# Designing a nanobody against a BLUF domain-containing protein

The target is a BLUF domain-containing protein: MEVLHTICYISKANPSLSEDEIQLLFEQVNQCNQVLGITGFLTYSFGRFFQVLEGNPKHILPLFENKIKEDQRHTEIFEVYNRSTPHQVFLKYNSKFKVVTQKEELQNIEKYLLAHRAAENSEKISRLLKPFLFFD

The starting nanobody, numbered sequentially rather than by an antibody scheme: EVQLVESGGGLVQAGGSLRLSCAASGSDSIILEMGWYRQAPGKQRVVVASITLGGITFYSNSVKGRFTISRDNAKNTVYLQMNSLKPEDTAVYYCWLFLKTVASYWGQGTQVTVSS

All structures and outcomes here are computed predictions, plausible but not checked by measurement.

## 1. What does glutamate in place of the binder's Gly55 do?

Prediction: The mutant ranks about the same, so the starting nanobody remains the working design.

Gly55, in the CDR2 loop, only grazes the target's Gln31, and glutamate finds no lasting partner. With nothing to pair with, the added charge appears to matter little.

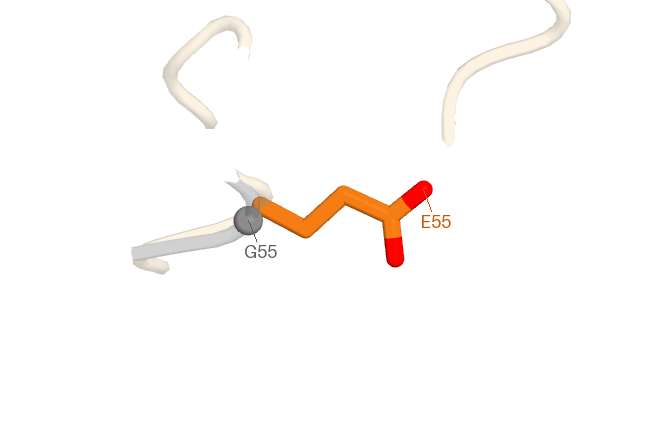
Glutamate (orange) in place of Gly55 (gray), with no target residue (blue in other close-ups) near enough to draw. These views use one predicted model apiece and draw its polar contacts as dashes; the text counts only contacts that most of the models share.

## 2. How does the binder fare with histidine in place of Thr52 and proline in place of Phe98?

Prediction: It ranks far lower, and both mutations are dropped.

Thr52 in CDR2 rests against the target's Gln28 and hydrogen-bonds to its Gln31. Phe98 in CDR3 covers target residues Leu36, Leu63 and Lys67. The mutant cannot be placed reliably on the target. Histidine may crowd a snug site, while proline removes an aromatic ring and constrains the backbone. Either could be responsible.

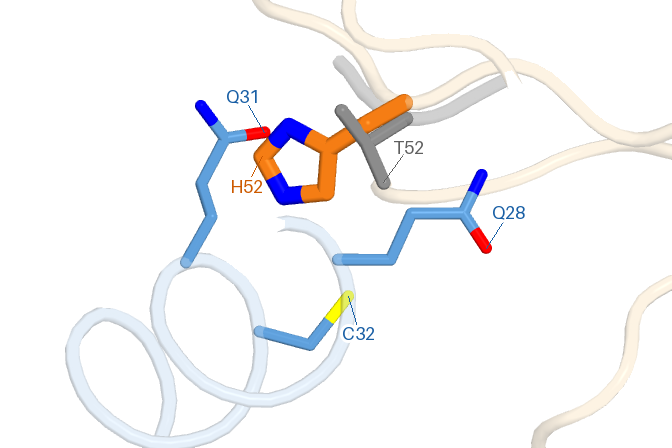
Histidine in place of Thr52, overlaid on the earlier pose beside target residues Gln28, Gln31 and Cys32.

## 3. What follows from tryptophan in place of the binder's Phe58?

Prediction: The mutant outperforms the working design in silico and replaces it.

Phenylalanine at this CDR2 position contacts the target's Glu21 and Arg73. Tryptophan keeps both, reaches Leu24 and Leu25 on the target helix, and hydrogen-bonds to the Glu21 backbone. Its larger ring system covers more nonpolar surface and carries an NH donor that phenylalanine lacks, which probably explains the gain.

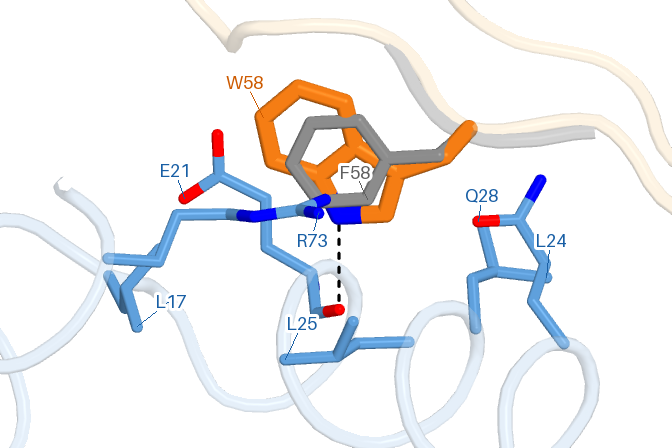
Tryptophan in place of Phe58, with target residues including Glu21, Leu24, Leu25 and Arg73.

## 4. What if the binder has phenylalanine in place of Leu53 and valine in place of Ile56?

Prediction: The ranking hardly moves, and neither mutation is kept.

In CDR2, Leu53 only brushes the target's Gln31, whereas phenylalanine lies against both Gln31 and Val35. The shorter valine at 56 holds on to the target's Glu27 and Gln28 but loses Gln31, as does the backbone of the binder's Gly54. The gains and losses may cancel.

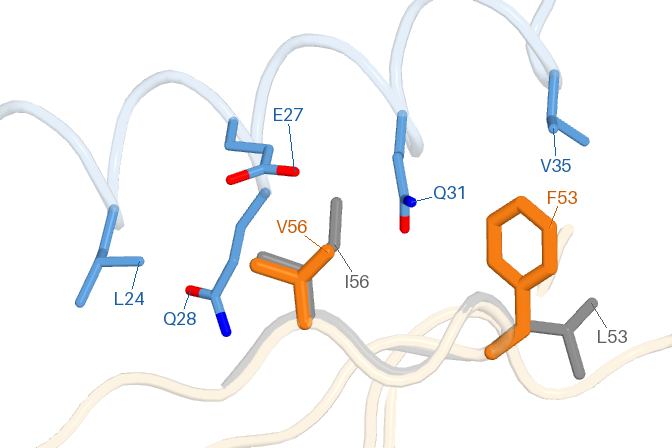
Phenylalanine in place of Leu53 and valine in place of Ile56, near target residues Glu27, Gln28, Gln31 and Val35.

## 5. What is the effect of serine in place of the binder's Ile56?

Prediction: Predicted affinity decreases sharply, so isoleucine stays.

Ile56 lies across the target's Glu27, Gln28 and Gln31 and makes a backbone hydrogen bond to Gln28. With serine, no dependable binding arrangement emerges. Although these target residues have polar tips, their methylene groups offer a surface for hydrophobic packing, and serine is probably too small and polar to use it.

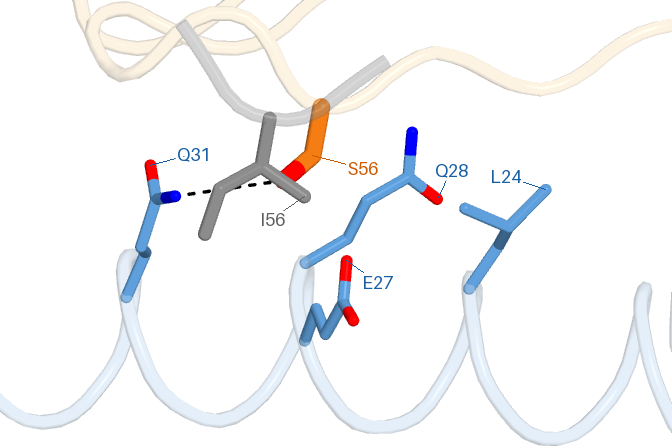
Serine in place of Ile56, with target residues Leu24, Glu27, Gln28 and Gln31.

## 6. How does the binder respond to isoleucine in place of Tyr59 and glutamate in place of Lys100?

Prediction: This mutant ranks higher, and both mutations enter the working design.

Position 59 in CDR2 stays marginal: tyrosine skims the target's Glu21, and isoleucine skims Glu21 and Leu24. In CDR3, Lys100 leans on the target's Val35, while glutamate scarcely reaches its Leu36 and His59. Elsewhere, the binder's Asn61 gains a hydrogen bond to target Ser18. That bond may help, but the mutated residues' own contacts do not explain the gain, and neither can be credited alone.

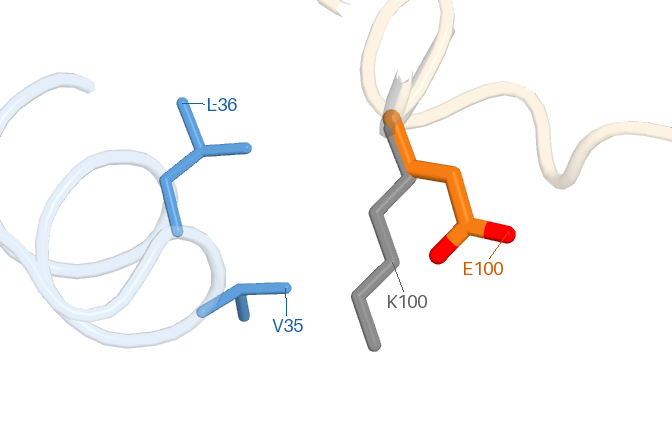
Glutamate in place of Lys100, beside target residues Val35 and Leu36.

## 7. What happens with arginine in place of the binder's Ile59 and glycine in place of its Val102?

Prediction: Predicted affinity increases, and this mutant becomes the working design.

Arginine forms a salt bridge with the target's Asp20, where isoleucine made only glancing contacts nearby. In CDR3, glycine gives up valine's packing against target residues Leu36, His59, Pro62 and Leu63 but makes a backbone hydrogen bond to Asn66.

Other contacts shift too. The binder's Val47 trades packing against target Arg73 for a backbone hydrogen bond to Gln72, and its Thr52 meets target Cys32. The binder's Leu32 and Phe98 lose the target's Val35 and Leu36, respectively. The charge pair, a more flexible CDR3, or both may outweigh the lost packing.

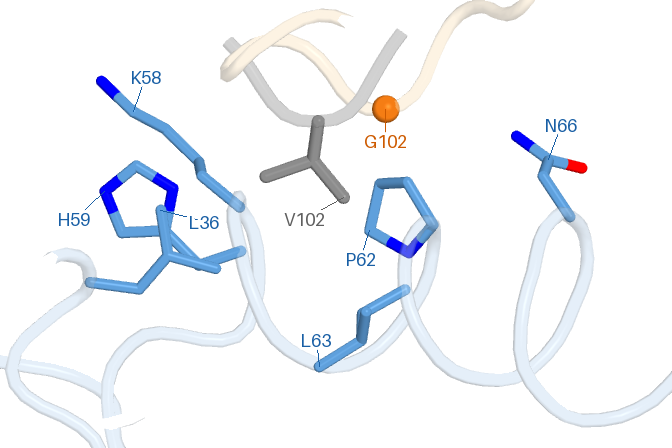
Glycine in place of Val102, with target residues including Leu36, His59, Pro62, Leu63 and Asn66.

## 8. Where does the binder rank with glutamine in place of Thr52 and tyrosine in place of Trp58?

Prediction: It ranks far worse, leaving the working design unchanged.

Thr52 fits against the target's Gln28, Gln31 and Cys32, while Trp58 spans its Glu21, Leu24, Leu25 and Arg73. The mutant's position on the target is uncertain. Glutamine is polar like threonine and tyrosine is aromatic like tryptophan, but the first is longer and the second smaller, so shape may matter at either site.

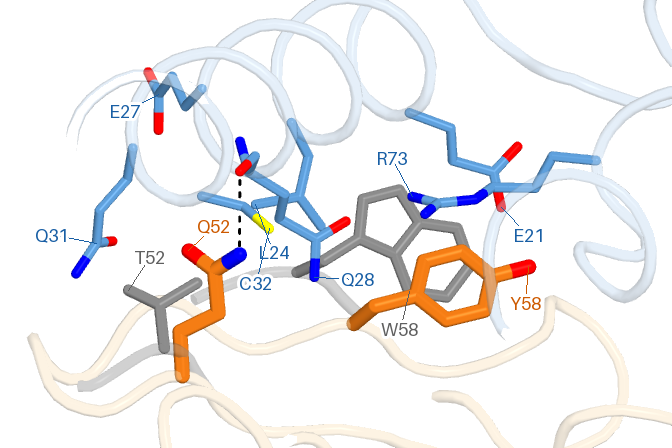
Glutamine in place of Thr52 and tyrosine in place of Trp58, near target residues Glu21, Leu24, Gln28, Gln31 and Arg73.

## 9. What does leucine in place of the binder's Ile56 change?

Prediction: Predicted affinity is essentially unchanged, and Ile56 is retained.

Leucine reproduces the packing against the target's Glu27, Gln28 and Gln31, along with the backbone hydrogen bond to Gln28. The binder's Val47 loses its bond to target Gln72 at no evident cost. Hydrophobic character seems to matter more at 56 than exact branching.

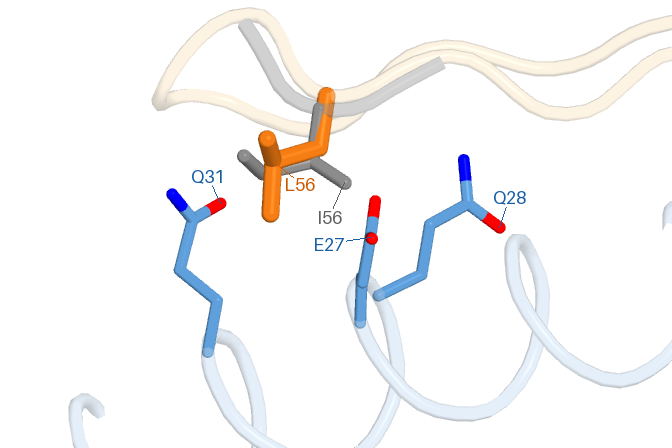
Leucine in place of Ile56, beside target residues Glu27, Gln28 and Gln31.

## 10. What comes of glutamine in place of the binder's Glu33 and isoleucine in place of its Gly102?

Prediction: The mutant underperforms by a wide margin in silico and is set aside.

Glu33 in CDR1 forms a salt bridge with the target's Lys67, and the Gly102 backbone bonds to target Asn66. No trustworthy complex is found for the mutant. Glutamine removes the charge that the bridge needs, and isoleucine adds bulk and stiffness to CDR3. Their effects cannot be separated here.

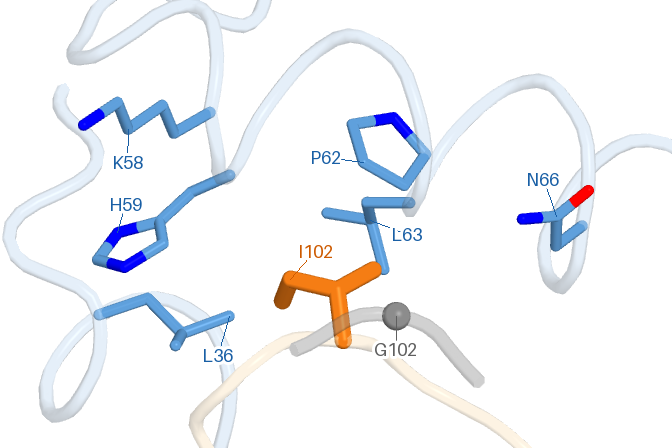
Isoleucine in place of Gly102, with target residues including Leu36, His59, Pro62 and Asn66.

## 11. How does the binder do with leucine in place of both Gly55 and Gly102?

Prediction: It ranks lower, so both glycines remain.

Leu55 loses glycine's faint contact with target Gln31 and finds no steady substitute. Leu102 packs against the target's Leu36, His59 and Pro62 but lacks the bond to Asn66, while the binder's Leu32 regains target Val35. Added packing does not guarantee a better design. The lost hydrogen bond, or reduced backbone freedom at either glycine, may cost more.

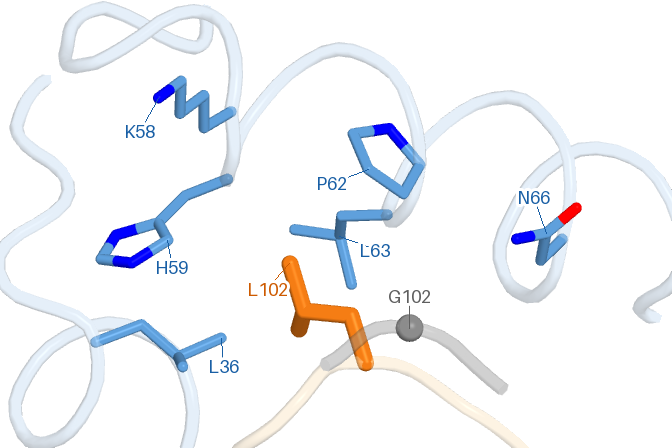
Leucine in place of Gly102, near target residues Leu36, His59, Pro62 and Asn66.

## 12. What if the binder carries tryptophan in place of Gly55 and threonine in place of Ile56?

Prediction: Predicted affinity decreases, and neither mutation is carried forward.

Despite its size, tryptophan only grazes the target's Gln31, as glycine did. Threonine keeps the contacts with target Glu27 and Gln28 but swaps packing against Gln31 for a hydrogen bond. In CDR3, the binder's Trp96 loses target Lys67. A penalty for polarity at 56 would fit the serine result, though the mutation at 55 may contribute.

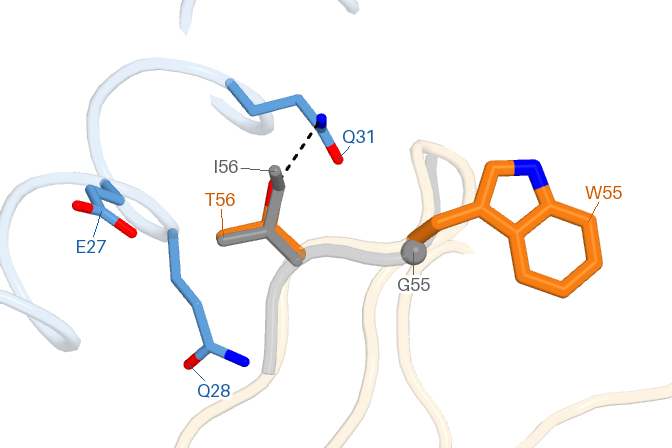
Tryptophan in place of Gly55 and threonine in place of Ile56, with target residues Glu27, Gln28 and Gln31.

## 13. What results from phenylalanine in place of the binder's Trp58 and tyrosine in place of its Arg59?

Prediction: Restoring these starting residues makes the mutant rank far lower, and the working design stands.

Phenylalanine still meets the target's Glu21 and Arg73 but loses Leu24, Leu25 and the hydrogen bond to the Glu21 backbone. Tyrosine forfeits the salt bridge to target Asp20. The binder's Val47 also shifts from target Gln72 back to Arg73. Mutant 3 already favors tryptophan over phenylalanine, and losing the charge pair plausibly adds to the drop.

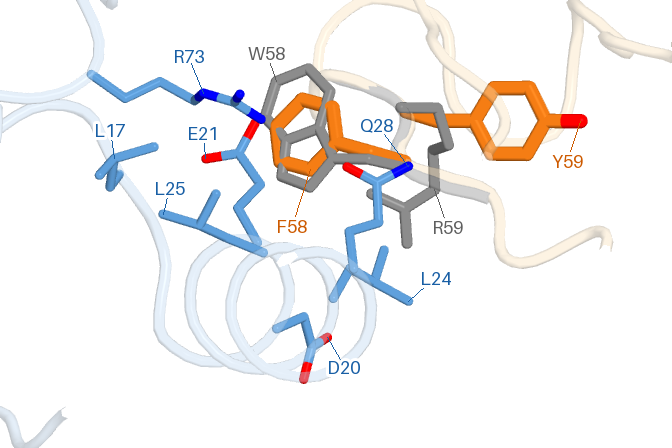
Phenylalanine in place of Trp58 and tyrosine in place of Arg59, near target residues Asp20, Glu21, Leu24, Leu25 and Arg73.

## 14. How do leucine in place of Ile56 and isoleucine in place of Thr101 affect the binder?

Prediction: The mutant ranks roughly level with the working design and is not adopted.

Leucine again preserves the contacts of Ile56. In CDR3, Thr101 brushes the target's Pro62, and isoleucine only skims Pro62 and Lys58, so it probably buries little extra surface. The binder's Val47 exchanges its bond to target Gln72 for packing against Arg73.

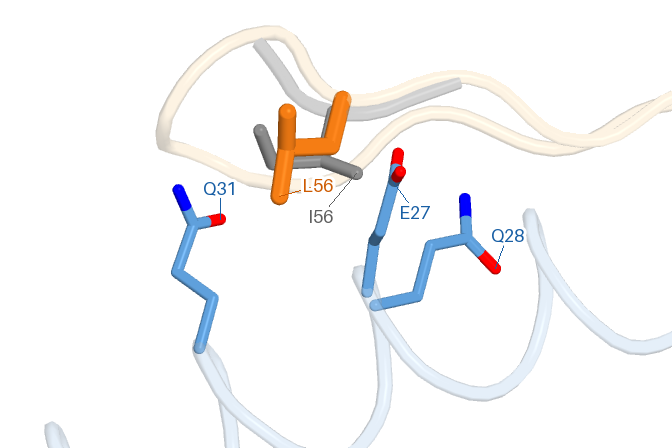
Leucine in place of Ile56, alongside target residues Glu27, Gln28 and Gln31.

## 15. What happens with tyrosine in place of the binder's Ile51 and leucine in place of its Trp58?

Prediction: There is a large decrease in predicted affinity, and both mutations are discarded.

Ile51 in CDR2 hardly meets the target's Gln28, whereas Trp58 covers the target patch around Leu24 and Leu25. The mutant has no reliable placement. Leucine lacks tryptophan's reach and hydrogen-bond donor, and a bulky tyrosine might disturb the nanobody's own packing.

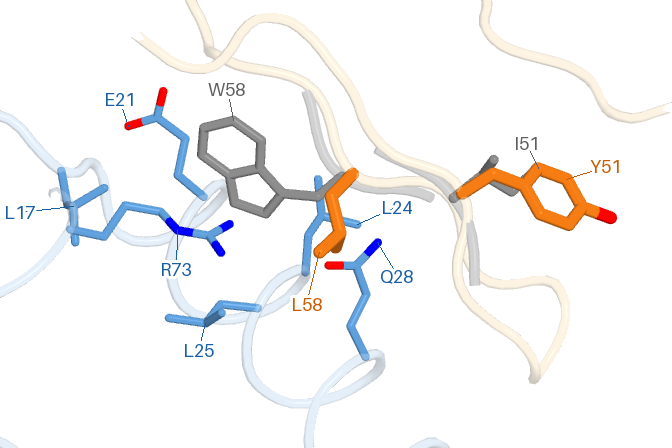
Tyrosine in place of Ile51 and leucine in place of Trp58, overlaid on the earlier pose near target residues Glu21, Leu24, Leu25 and Gln28.

## 16. How does the binder fare with asparagine in place of Arg59 and arginine in place of Phe98?

Prediction: It underperforms heavily in silico, and neither mutation is kept.

Asparagine loses the salt bridge to target Asp20 and merely brushes Glu21. Arg98 still lies against the target's Lys67, but it loses Leu63 and brings two positive charges together. Backbone hydrogen bonds from the binder's Arg45 and Gly102 to target Gln72 and Asn66 disappear. Extra packing by the binder's Leu32 and Val47 apparently cannot compensate. Both the repulsion and the missing bridge may contribute.

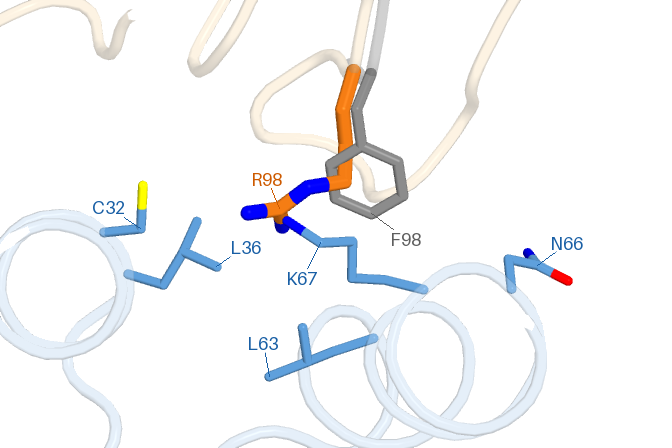
Arginine in place of Phe98, with target residues including Leu36, Leu63, Asn66 and Lys67.

## What does this target want from a binder?

The best design overall is mutant 7: EVQLVESGGGLVQAGGSLRLSCAASGSDSIILEMGWYRQAPGKQRVVVASITLGGITWRSNSVKGRFTISRDNAKNTVYLQMNSLKPEDTAVYYCWLFLETGASYWGQGTQVTVSS

It ranks far higher than the start, and its interface is predicted with confidence. It carries tryptophan in place of Phe58, arginine in place of Tyr59, glutamate in place of Lys100 and glycine in place of Val102.

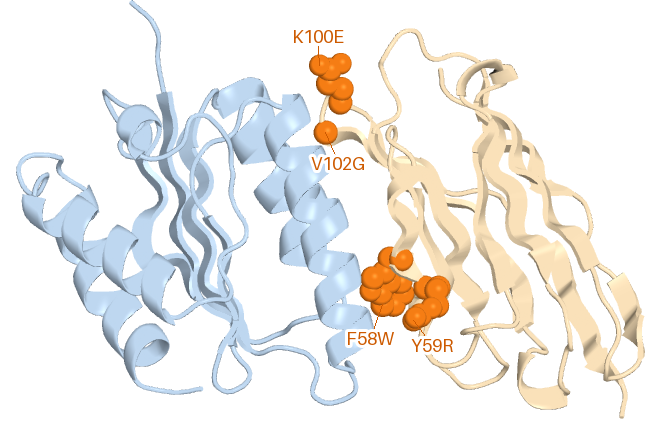
The final complex, with the target pale blue, the binder pale orange and side chains that differ from the start as orange spheres.

In CDR2, the predictions favor tryptophan at 58, the only gain traced to a single mutation, against the target's Glu21, Leu24, Leu25 and Arg73. They also favor an aliphatic side chain, such as isoleucine or leucine, at 56 against target Glu27, Gln28 and Gln31.

Other preferences rest on paired mutations and are less certain. They point to complementary charges, with the binder's Arg59 facing target Asp20 and its Glu33 facing target Lys67. They also support a compact, polar Thr52 by target Gln31, an aromatic Phe98 over target Leu63 and Lys67, and a flexible Gly102 bonding to target Asn66. The contribution of the binder's Glu100 is unresolved, and enlarging its positions 55 and 101 shows no benefit.

The predictions argue against a small polar residue at 56 or a smaller side chain at 58. More tentatively, they disfavor bulk at 52 or 102, proline or positive charge at 98, and removing the charge at 33 or 59.